The target was the bulb-type lectin domain-containing protein from Spartinivicinus.

Target sequence: MSNARALNSGQVLLPTNPQDKKNINEGLVSPNNQFQLQYQNDGNIVLYEQLSKAPREVVQNGGTNHKITPATSYAIVAGNKDLDGKYNGRLVIVDNGSAFWYTDAQGPNNCNLYLNNDGALYFALSEDGSKTIVDIAKGTFVSSEKRAKAS

Starting minibinder sequence: MSSSSSSSSGIVDLGDPSEAREFVYNMLLANLKGDAAKNAEYLKRFLKNLKQLFEDEELKERIEEILEKLDEGNLEEAIESAKEFAEELKS

Structure prediction before any mutation:
């Protein structure tokens, strides 16, 4: 039995509408269904604790905190081939072809992001591998000038 | 709309050919509908980053064909090539 669920290298997390009840299971959900990492249409990425009662409690909150274009936006654990390798081992929010935000935490090359049954987020090469604890409240915004020039 | 892959959506597995095709289709469609497609530099950046997401050589080659037209300054040809690619992905 796995105690964690991964957003693997090669997977992307799409933004969803957090007000839609059909979204209750969207995103990265721990195996015990008690914790959920969700990227949202308002540009936020949120770790919720899903108690058996509503409403969901926000445990951590990060992301761009600005308007995105949901149809061309996603979150990814960038590998060494993604975004010219600039964000390898980090969770990155991409909107309209540009990185907007990335975690200060950085895992090894081509790592996965795990969410376990205790609500911990971590980067690792496998569920049981060496862990780099991730706090999505600690991230860095990419300035508008740098985004325009890097494109 | 894509077929239900795991019933828990919001995560797309770009290693799955069906999910990757749908993702590329939706990304192309969204980009081509806006005024962003009229800016060659934004379209080029978008396609370069999109190409880097996949291992599928067929998808990468098709994206590279569009990028080559952009590098040649042929924006209208690049947009038309992108539209053709999107139609192929829909089928």
């Amino acid at each position: 039995m796995s105690n964690a669920r991964a957003l693997n290298s090669g997977q992307v997390l799409l933004p969803t509408n957090p007000q839609d009840k059909k979204n209750i299971n969207e995103g990265l959900v721990s195996p015990n269904n008690q914790f959920q990492l969700q990227y949202q249409n308002d540009g936020n990425i949120v770790l919720y604790e899903q108690l058996s009662k509503a409403p969901r409690e926000v445990v951590q909150n990060g992301g761009t905190n600005h308007k995105i274009t949901p149809a061309t936006s996603y979150a990814i654990v960038a590998g060494n081939k993604d975004l010219d390798g600039k964000y390898n081992g980090r969770l990155v929010i991409v909107d309209n072809g540009s990185a907007f935000w990335y975690t200060d935490a950085q895992g090894p090359n081509n790592c996965n992001l795990y969410l376990n049954n205790d609500g911990a987020l971590y980067f690792a090469l496998s569920e049981d591998g060496s862990k780099t604890i991730v706090d999505i409240a600690k991230g860095t915004f990419v300035s508008s000038e740098k985004r325009a020039k890097a494109s | 709309m894509s077929s239900s892959s795991s019933s828990s959506s919001g995560i797309v597995d770009l290693g799955d050919p069906s999910e990757a095709r749908e993702f590329v289709y939706n990304m192309l469609l969204a980009n081509l509908k806006g005024d962003a497609a009229k800016n060659a530099e934004y379209l080029k950046r978008f396609l370069k980053n999109l190409k880097q997401l996949f291992e599928d050589e067929e998808l990468k080659e098709r994206i590279e064909e569009i990028l080559e037209k952009l590098d040649e300054g042929n924006l209208e040809e690049a947009i038309e090539s992108a539209k053709e690619f999107a139609e192929e992905l829909k089928s």

All structures and binding outcomes below are computational predictions, not measurements.

## Variant 1: F23Y+Q52N

F23Y+Q52N was predicted to leave the binder holding the target far less tightly. Binder F23 had rested against target V12, L14 and Y74, while binder Q52 had hydrogen-bonded to target L83 and D84. No reliable complex emerged. A hydroxyl may be unwelcome in that hydrophobic patch, but neither substitution was tested alone. The starting design remained the parent sequence.

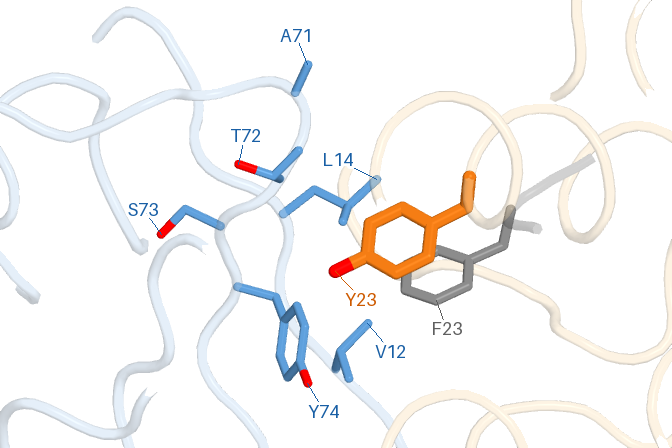
F23Y, with the old side chain in gray, the new in orange, and target residues including V12, L14 and Y74 in blue. Dashes in these pictures mark polar contacts in a single prediction; the text goes by what most predictions agree on, which may be fewer bonds.

## Variant 2: G10V

With G10V, the predicted affinity for the target rose. This loop position kept its backbone hydrogen bond with target L14 and gained packing against target L13, L14, E26 and G27, suggesting that valine covered surface glycine had left bare. Elsewhere, binder N31 and F46 gained contacts with target N96, while binder S9 and I11 lost theirs with target G27. G10V entered the parent sequence.

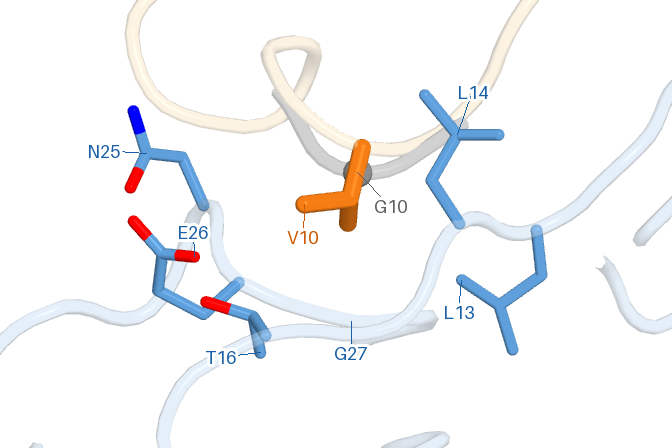
G10V beside target L13, L14, E26 and G27.

## Variant 3: L53I

Computed affinity following L53I turned out far lower. In the second helix, binder L53 had packed against target Y74, whereas isoleucine made no lasting contact. Binder N49 also lost its packing against target L83. Branching closer to the backbone may have kept isoleucine from reaching the ring. L53I was dropped.

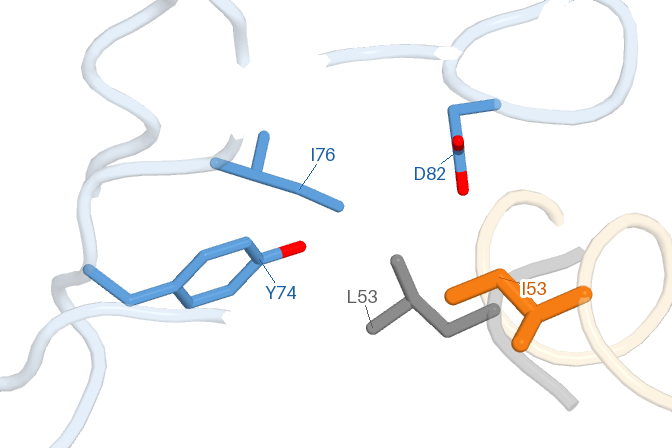
L53I near target Y74, I76 and D82.

## Variant 4: S4L+N49R

S4L+N49R was expected to leave the binder attached far less tightly. Binder loop position 4 had no stable contact before or after. Binder N49, in the second helix, had touched target L83 and hydrogen-bonded to the target G97 backbone. The binder now docked differently, with arginine against target L14 and P15. Neither substitution was kept.

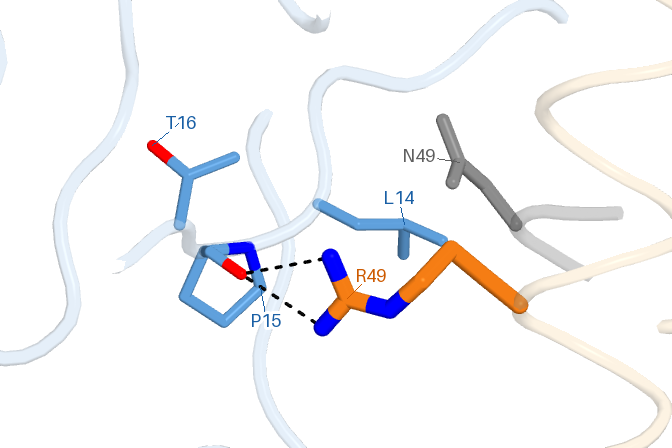
N49R near target L14, P15 and T16, with the old binder overlaid on the new pose.

## Variant 5: N26M

With N26M, the modelled affinity fell sharply. Binder N26, in the first helix, had only grazed target A71, yet the variant could not be placed reliably. So slight a contact did not explain the loss, and the parent sequence was retained.

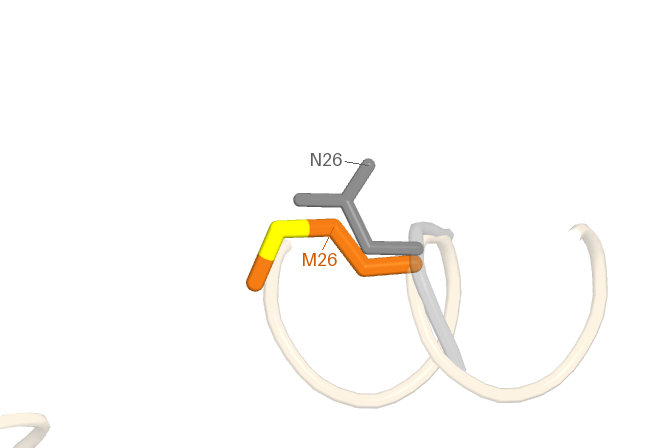
N26M, with no target residue near enough to show.

## Variant 6: D13E+A30S

Predicted affinity following D13E+A30S was much lower. Binder D13, in the strand, had lain against target Q11, and binder A30, in the first helix, against target A71. No dependable binding mode remained. Either the longer acid or a hydroxyl at a small nonpolar contact could have been responsible, and both were discarded.

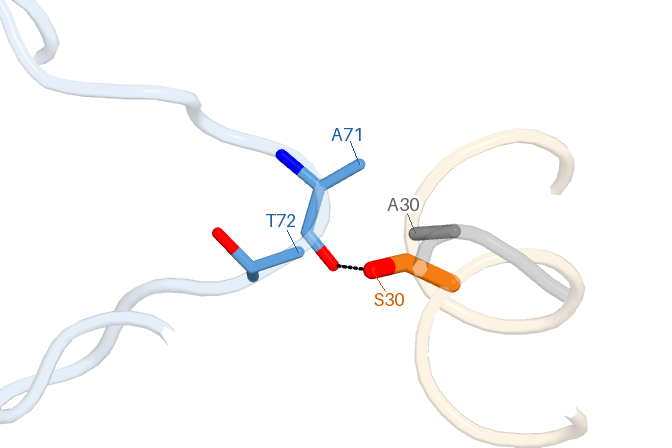
A30S beside target A71 and T72.

## Variant 7: V10W+E55D

V10W+E55D left the binder with a far weaker predicted hold on the target. Tryptophan kept the backbone hydrogen bond with target L14, but exchanged valine's packing on target L13 and G27 for P15 and T16. Binder position 55 lost its marginal contact with target K81, and binder N31 and F46 disengaged from target N96. The bulky ring may have shifted the interface, although its effect was not isolated. The pair was dropped.

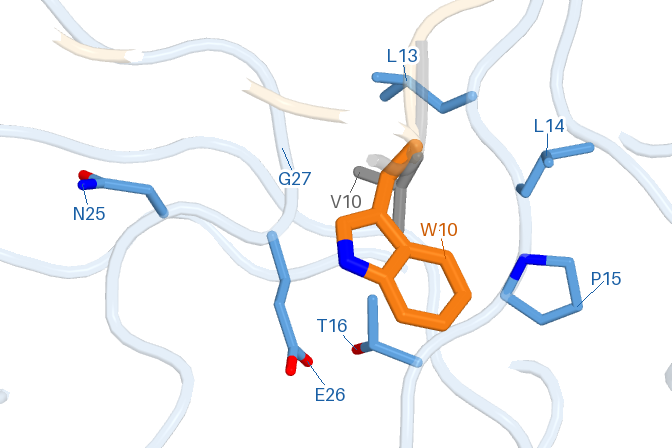
V10W among target L13, L14, P15, T16 and E26.

## Variant 8: N49R

With N49R alone, the computed affinity fell steeply. The binder again docked differently, trading asparagine's contacts with target L83 and G97 for arginine's with target L14 and P15. S4L was therefore unnecessary for the loss in variant 4. Arginine was plausibly too long for the original site and was not adopted.

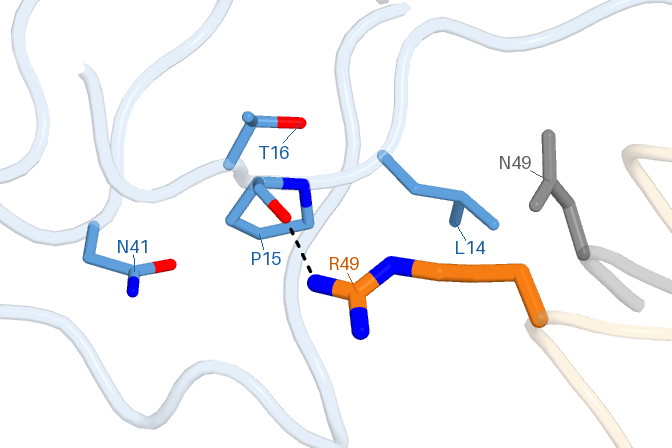
N49R near target L14, P15, T16 and N41, with the old binder overlaid on the new pose.

## Variant 9: E55P

Modelled affinity following E55P turned out higher. Binder E55 had only brushed target K81, and proline made no persistent contact, so the contacts did not explain the gain. Proline restricts backbone motion and may have steadied this loop. E55P joined G10V in the parent sequence.

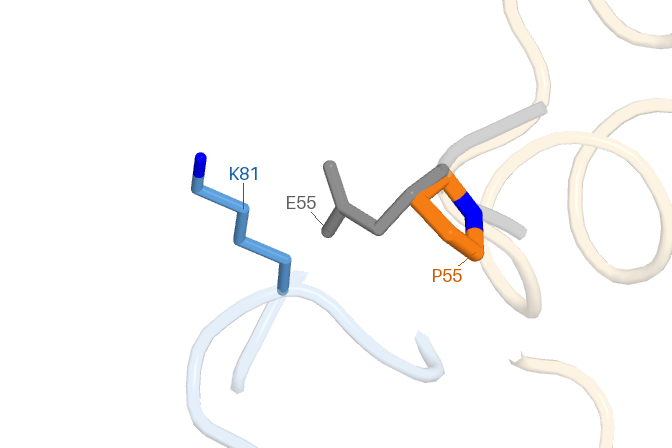
E55P near target K81.

## Variant 10: V12I

V12I was predicted to leave the binder binding less tightly. Both residues at this strand position formed a backbone hydrogen bond with target V12 and packed against target V12 and L14. The unchanged contacts offered no explanation, although the extra carbon may have crowded a close fit. Valine was retained.

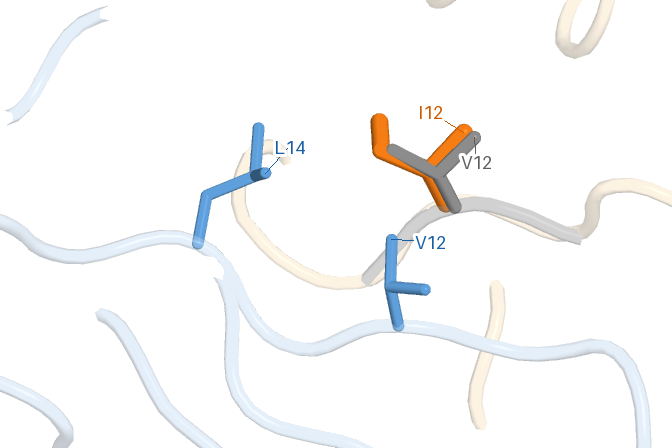
Binder V12I against target V12 and L14.

## Variant 11: N26W+M27T

With N26W+M27T, the expected affinity dropped greatly, and no credible complex was found. Binder N26 had lightly touched target A71, and binder M27 had packed against target T72 and Y74. Threonine lacks methionine's nonpolar reach, but replacing N26 alone had already been costly, so either substitution could have contributed. Neither was kept.

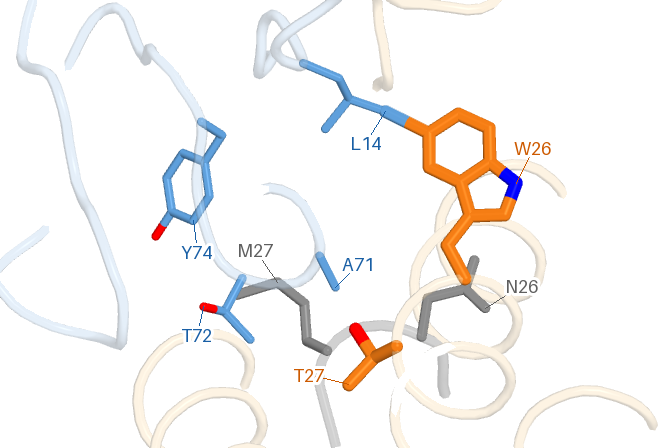
N26W+M27T near target L14, A71, T72 and Y74.

## Variant 12: N49R

Predicted affinity following N49R, now in the parent sequence containing E55P, was again far lower. Here binder N49 had hydrogen-bonded to target Y74 and packed against target L83 and G97. In an altered pose, arginine met target L14 and P15 and formed a salt bridge with target E26. That charge pair apparently could not compensate, and asparagine stayed.

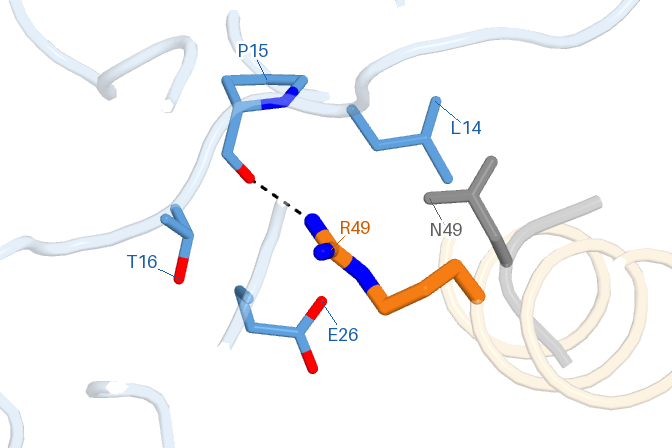
N49R near target L14, P15 and E26, with the old binder overlaid on the new pose.

## Variant 13: F46T+K48Y

F46T+K48Y was computed to leave the binder less tightly bound. In the second helix, binder F46 had packed against target N96 and G97, which threonine only skimmed. Binder K48 had no stable contact, and tyrosine scarcely reached target D84. Binder Y42, L50 and L53 gained contacts, but binder F23 and M27 lost target Y74, and binder N31 lost target N96. Removing the phenyl ring may have prompted this repacking, though the pair was not separated. Both were dropped.

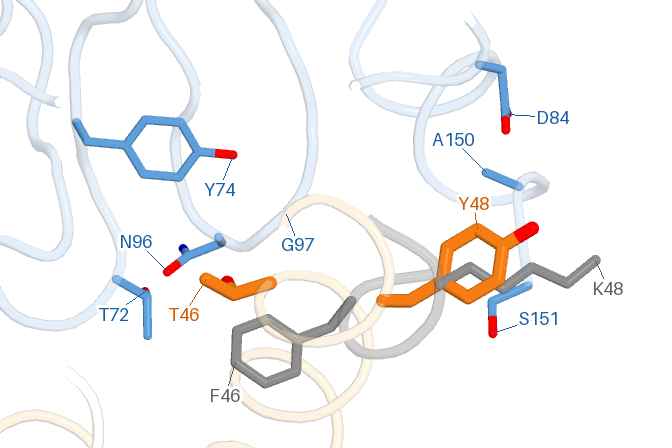
F46T+K48Y near target Y74, D84, N96 and G97.

## Variant 14: A30Y+R45E

With A30Y+R45E, the modelled affinity fell markedly, and the binder had no reliable placement. Binder A30 had sat against target A71, while binder R45 had hydrogen-bonded to target S98 and touched target A150. Crowding by tyrosine or the charge reversal could each account for the loss. The parent sequence stood.

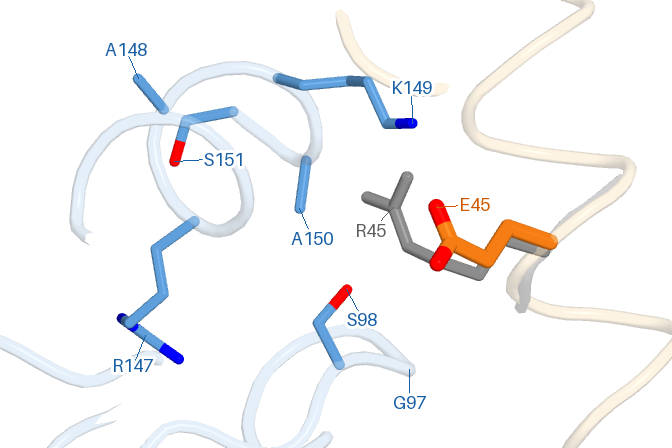
R45E near target G97, S98 and A150.

## Variant 15: G34T+R45K

Computed affinity following G34T+R45K turned out higher. Binder G34, in a loop, had made no lasting contact, whereas threonine hydrogen-bonded to target N96. In the second helix, lysine preserved arginine's hydrogen bond to target S98 and packed there instead of against target A150. The added polar contact, the slimmer cation or both may have helped. Both entered the parent sequence.

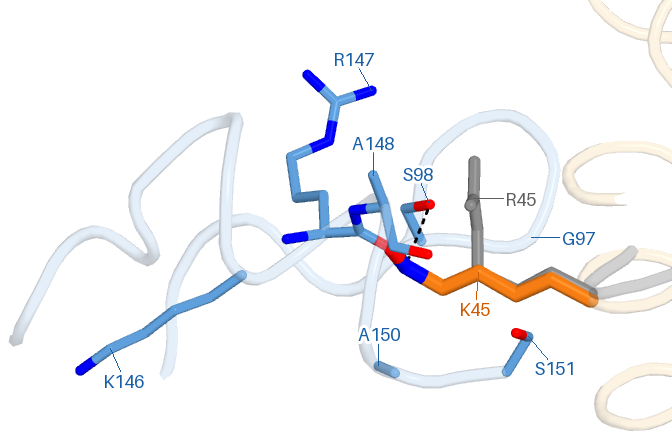
R45K beside target G97, S98 and A150.

## Variant 16: L14Q+N31Q

L14Q+N31Q was predicted to leave binding far weaker, with no dependable complex. Binder L14, just past the strand, had formed a backbone hydrogen bond with target G10 and packed against target V12. Binder N31, in the first helix, had hydrogen-bonded to target N96. Glutamine may have been too polar for the former site or too long for the latter. Neither substitution was kept.

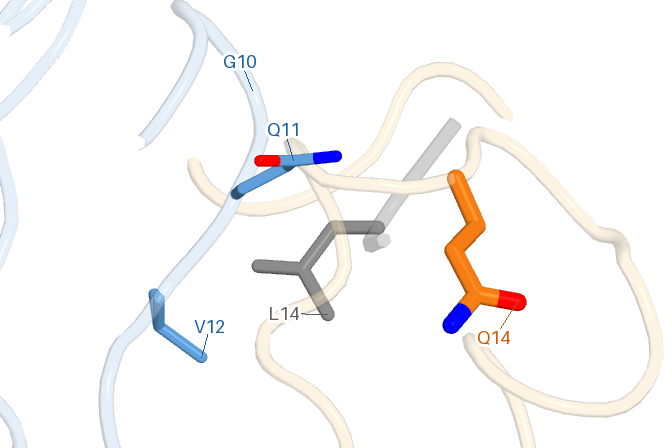
Binder L14Q near target G10, Q11 and V12, with the variant overlaid on the earlier pose.

## Variant 17: E41Q

With E41Q, the predicted affinity stayed about where it was. Neither side chain at this second-helix position made steady contact with the target, which may be why removing the charge mattered little. Glutamate was retained.

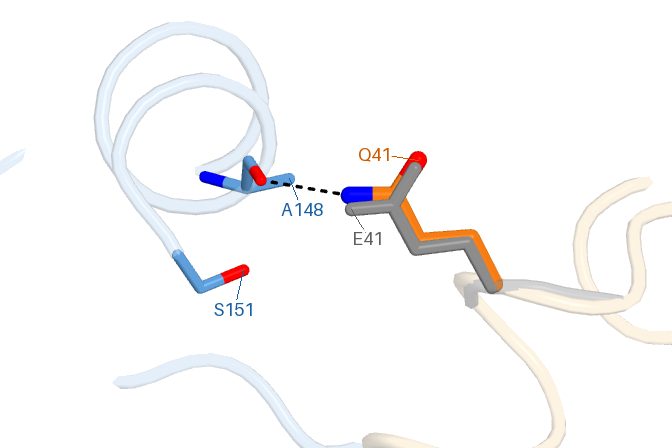
E41Q near target A148 and S151.

## Variant 18: A36S

Modelled affinity following A36S was essentially unchanged. Binder A36, in a loop, had grazed target N96, and serine formed a hydrogen bond to it. That bond may have merely offset the cost of displacing water. A36S was not adopted.

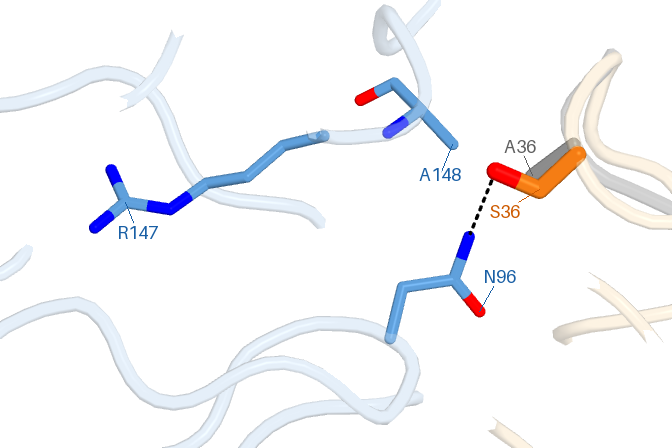
A36S near target N96, R147 and A148.

## Final design and target preferences

The best design carried G10V+G34T+R45K+E55P. Its interface was modelled with confidence, and its predicted binding was far stronger than that of the starting design.

Final sequence: MSSSSSSSSVIVDLGDPSEAREFVYNMLLANLKTDAAKNAEYLKKFLKNLKQLFPDEELKERIEEILEKLDEGNLEEAIESAKEFAEELKS

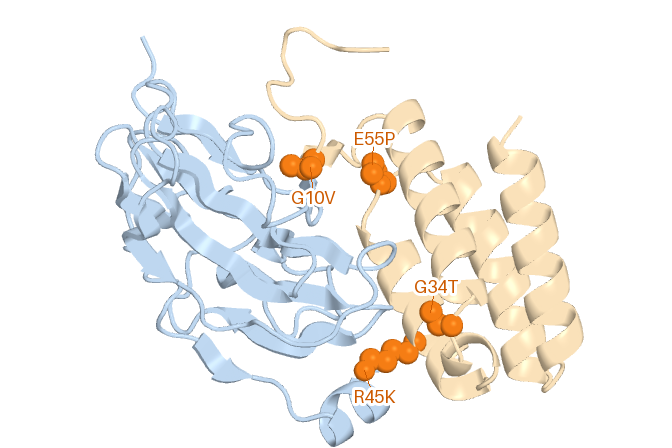
The final complex, with the target in pale blue, the binder in pale orange and side chains differing from the start as orange spheres.

The predictions favored a binder whose residues 10 to 14 paired through their backbone with target G10, V12 and L14. Compact hydrophobic side chains suited this segment, with valine preferred to glycine at binder position 10 and to isoleucine at 12. Binder F23, M27 and L53 supplied nonpolar packing around target Y74, while the small binder A30 met target A71 and the aromatic binder F46 covered target N96 and G97.

Polar side chains completed the predicted interface: binder N31 and T34 at target N96, binder K45 at target S98, binder N49 at target G97, and binder Q52 at target L83 and D84. Despite little or no contact, proline was favored at binder position 55 and asparagine at 26.

The predictions most clearly disfavored N49R, L53I and N26M. Tryptophan at binder position 10 and more polar residues at the nonpolar contacts also appeared best avoided, although that evidence came only from paired substitutions.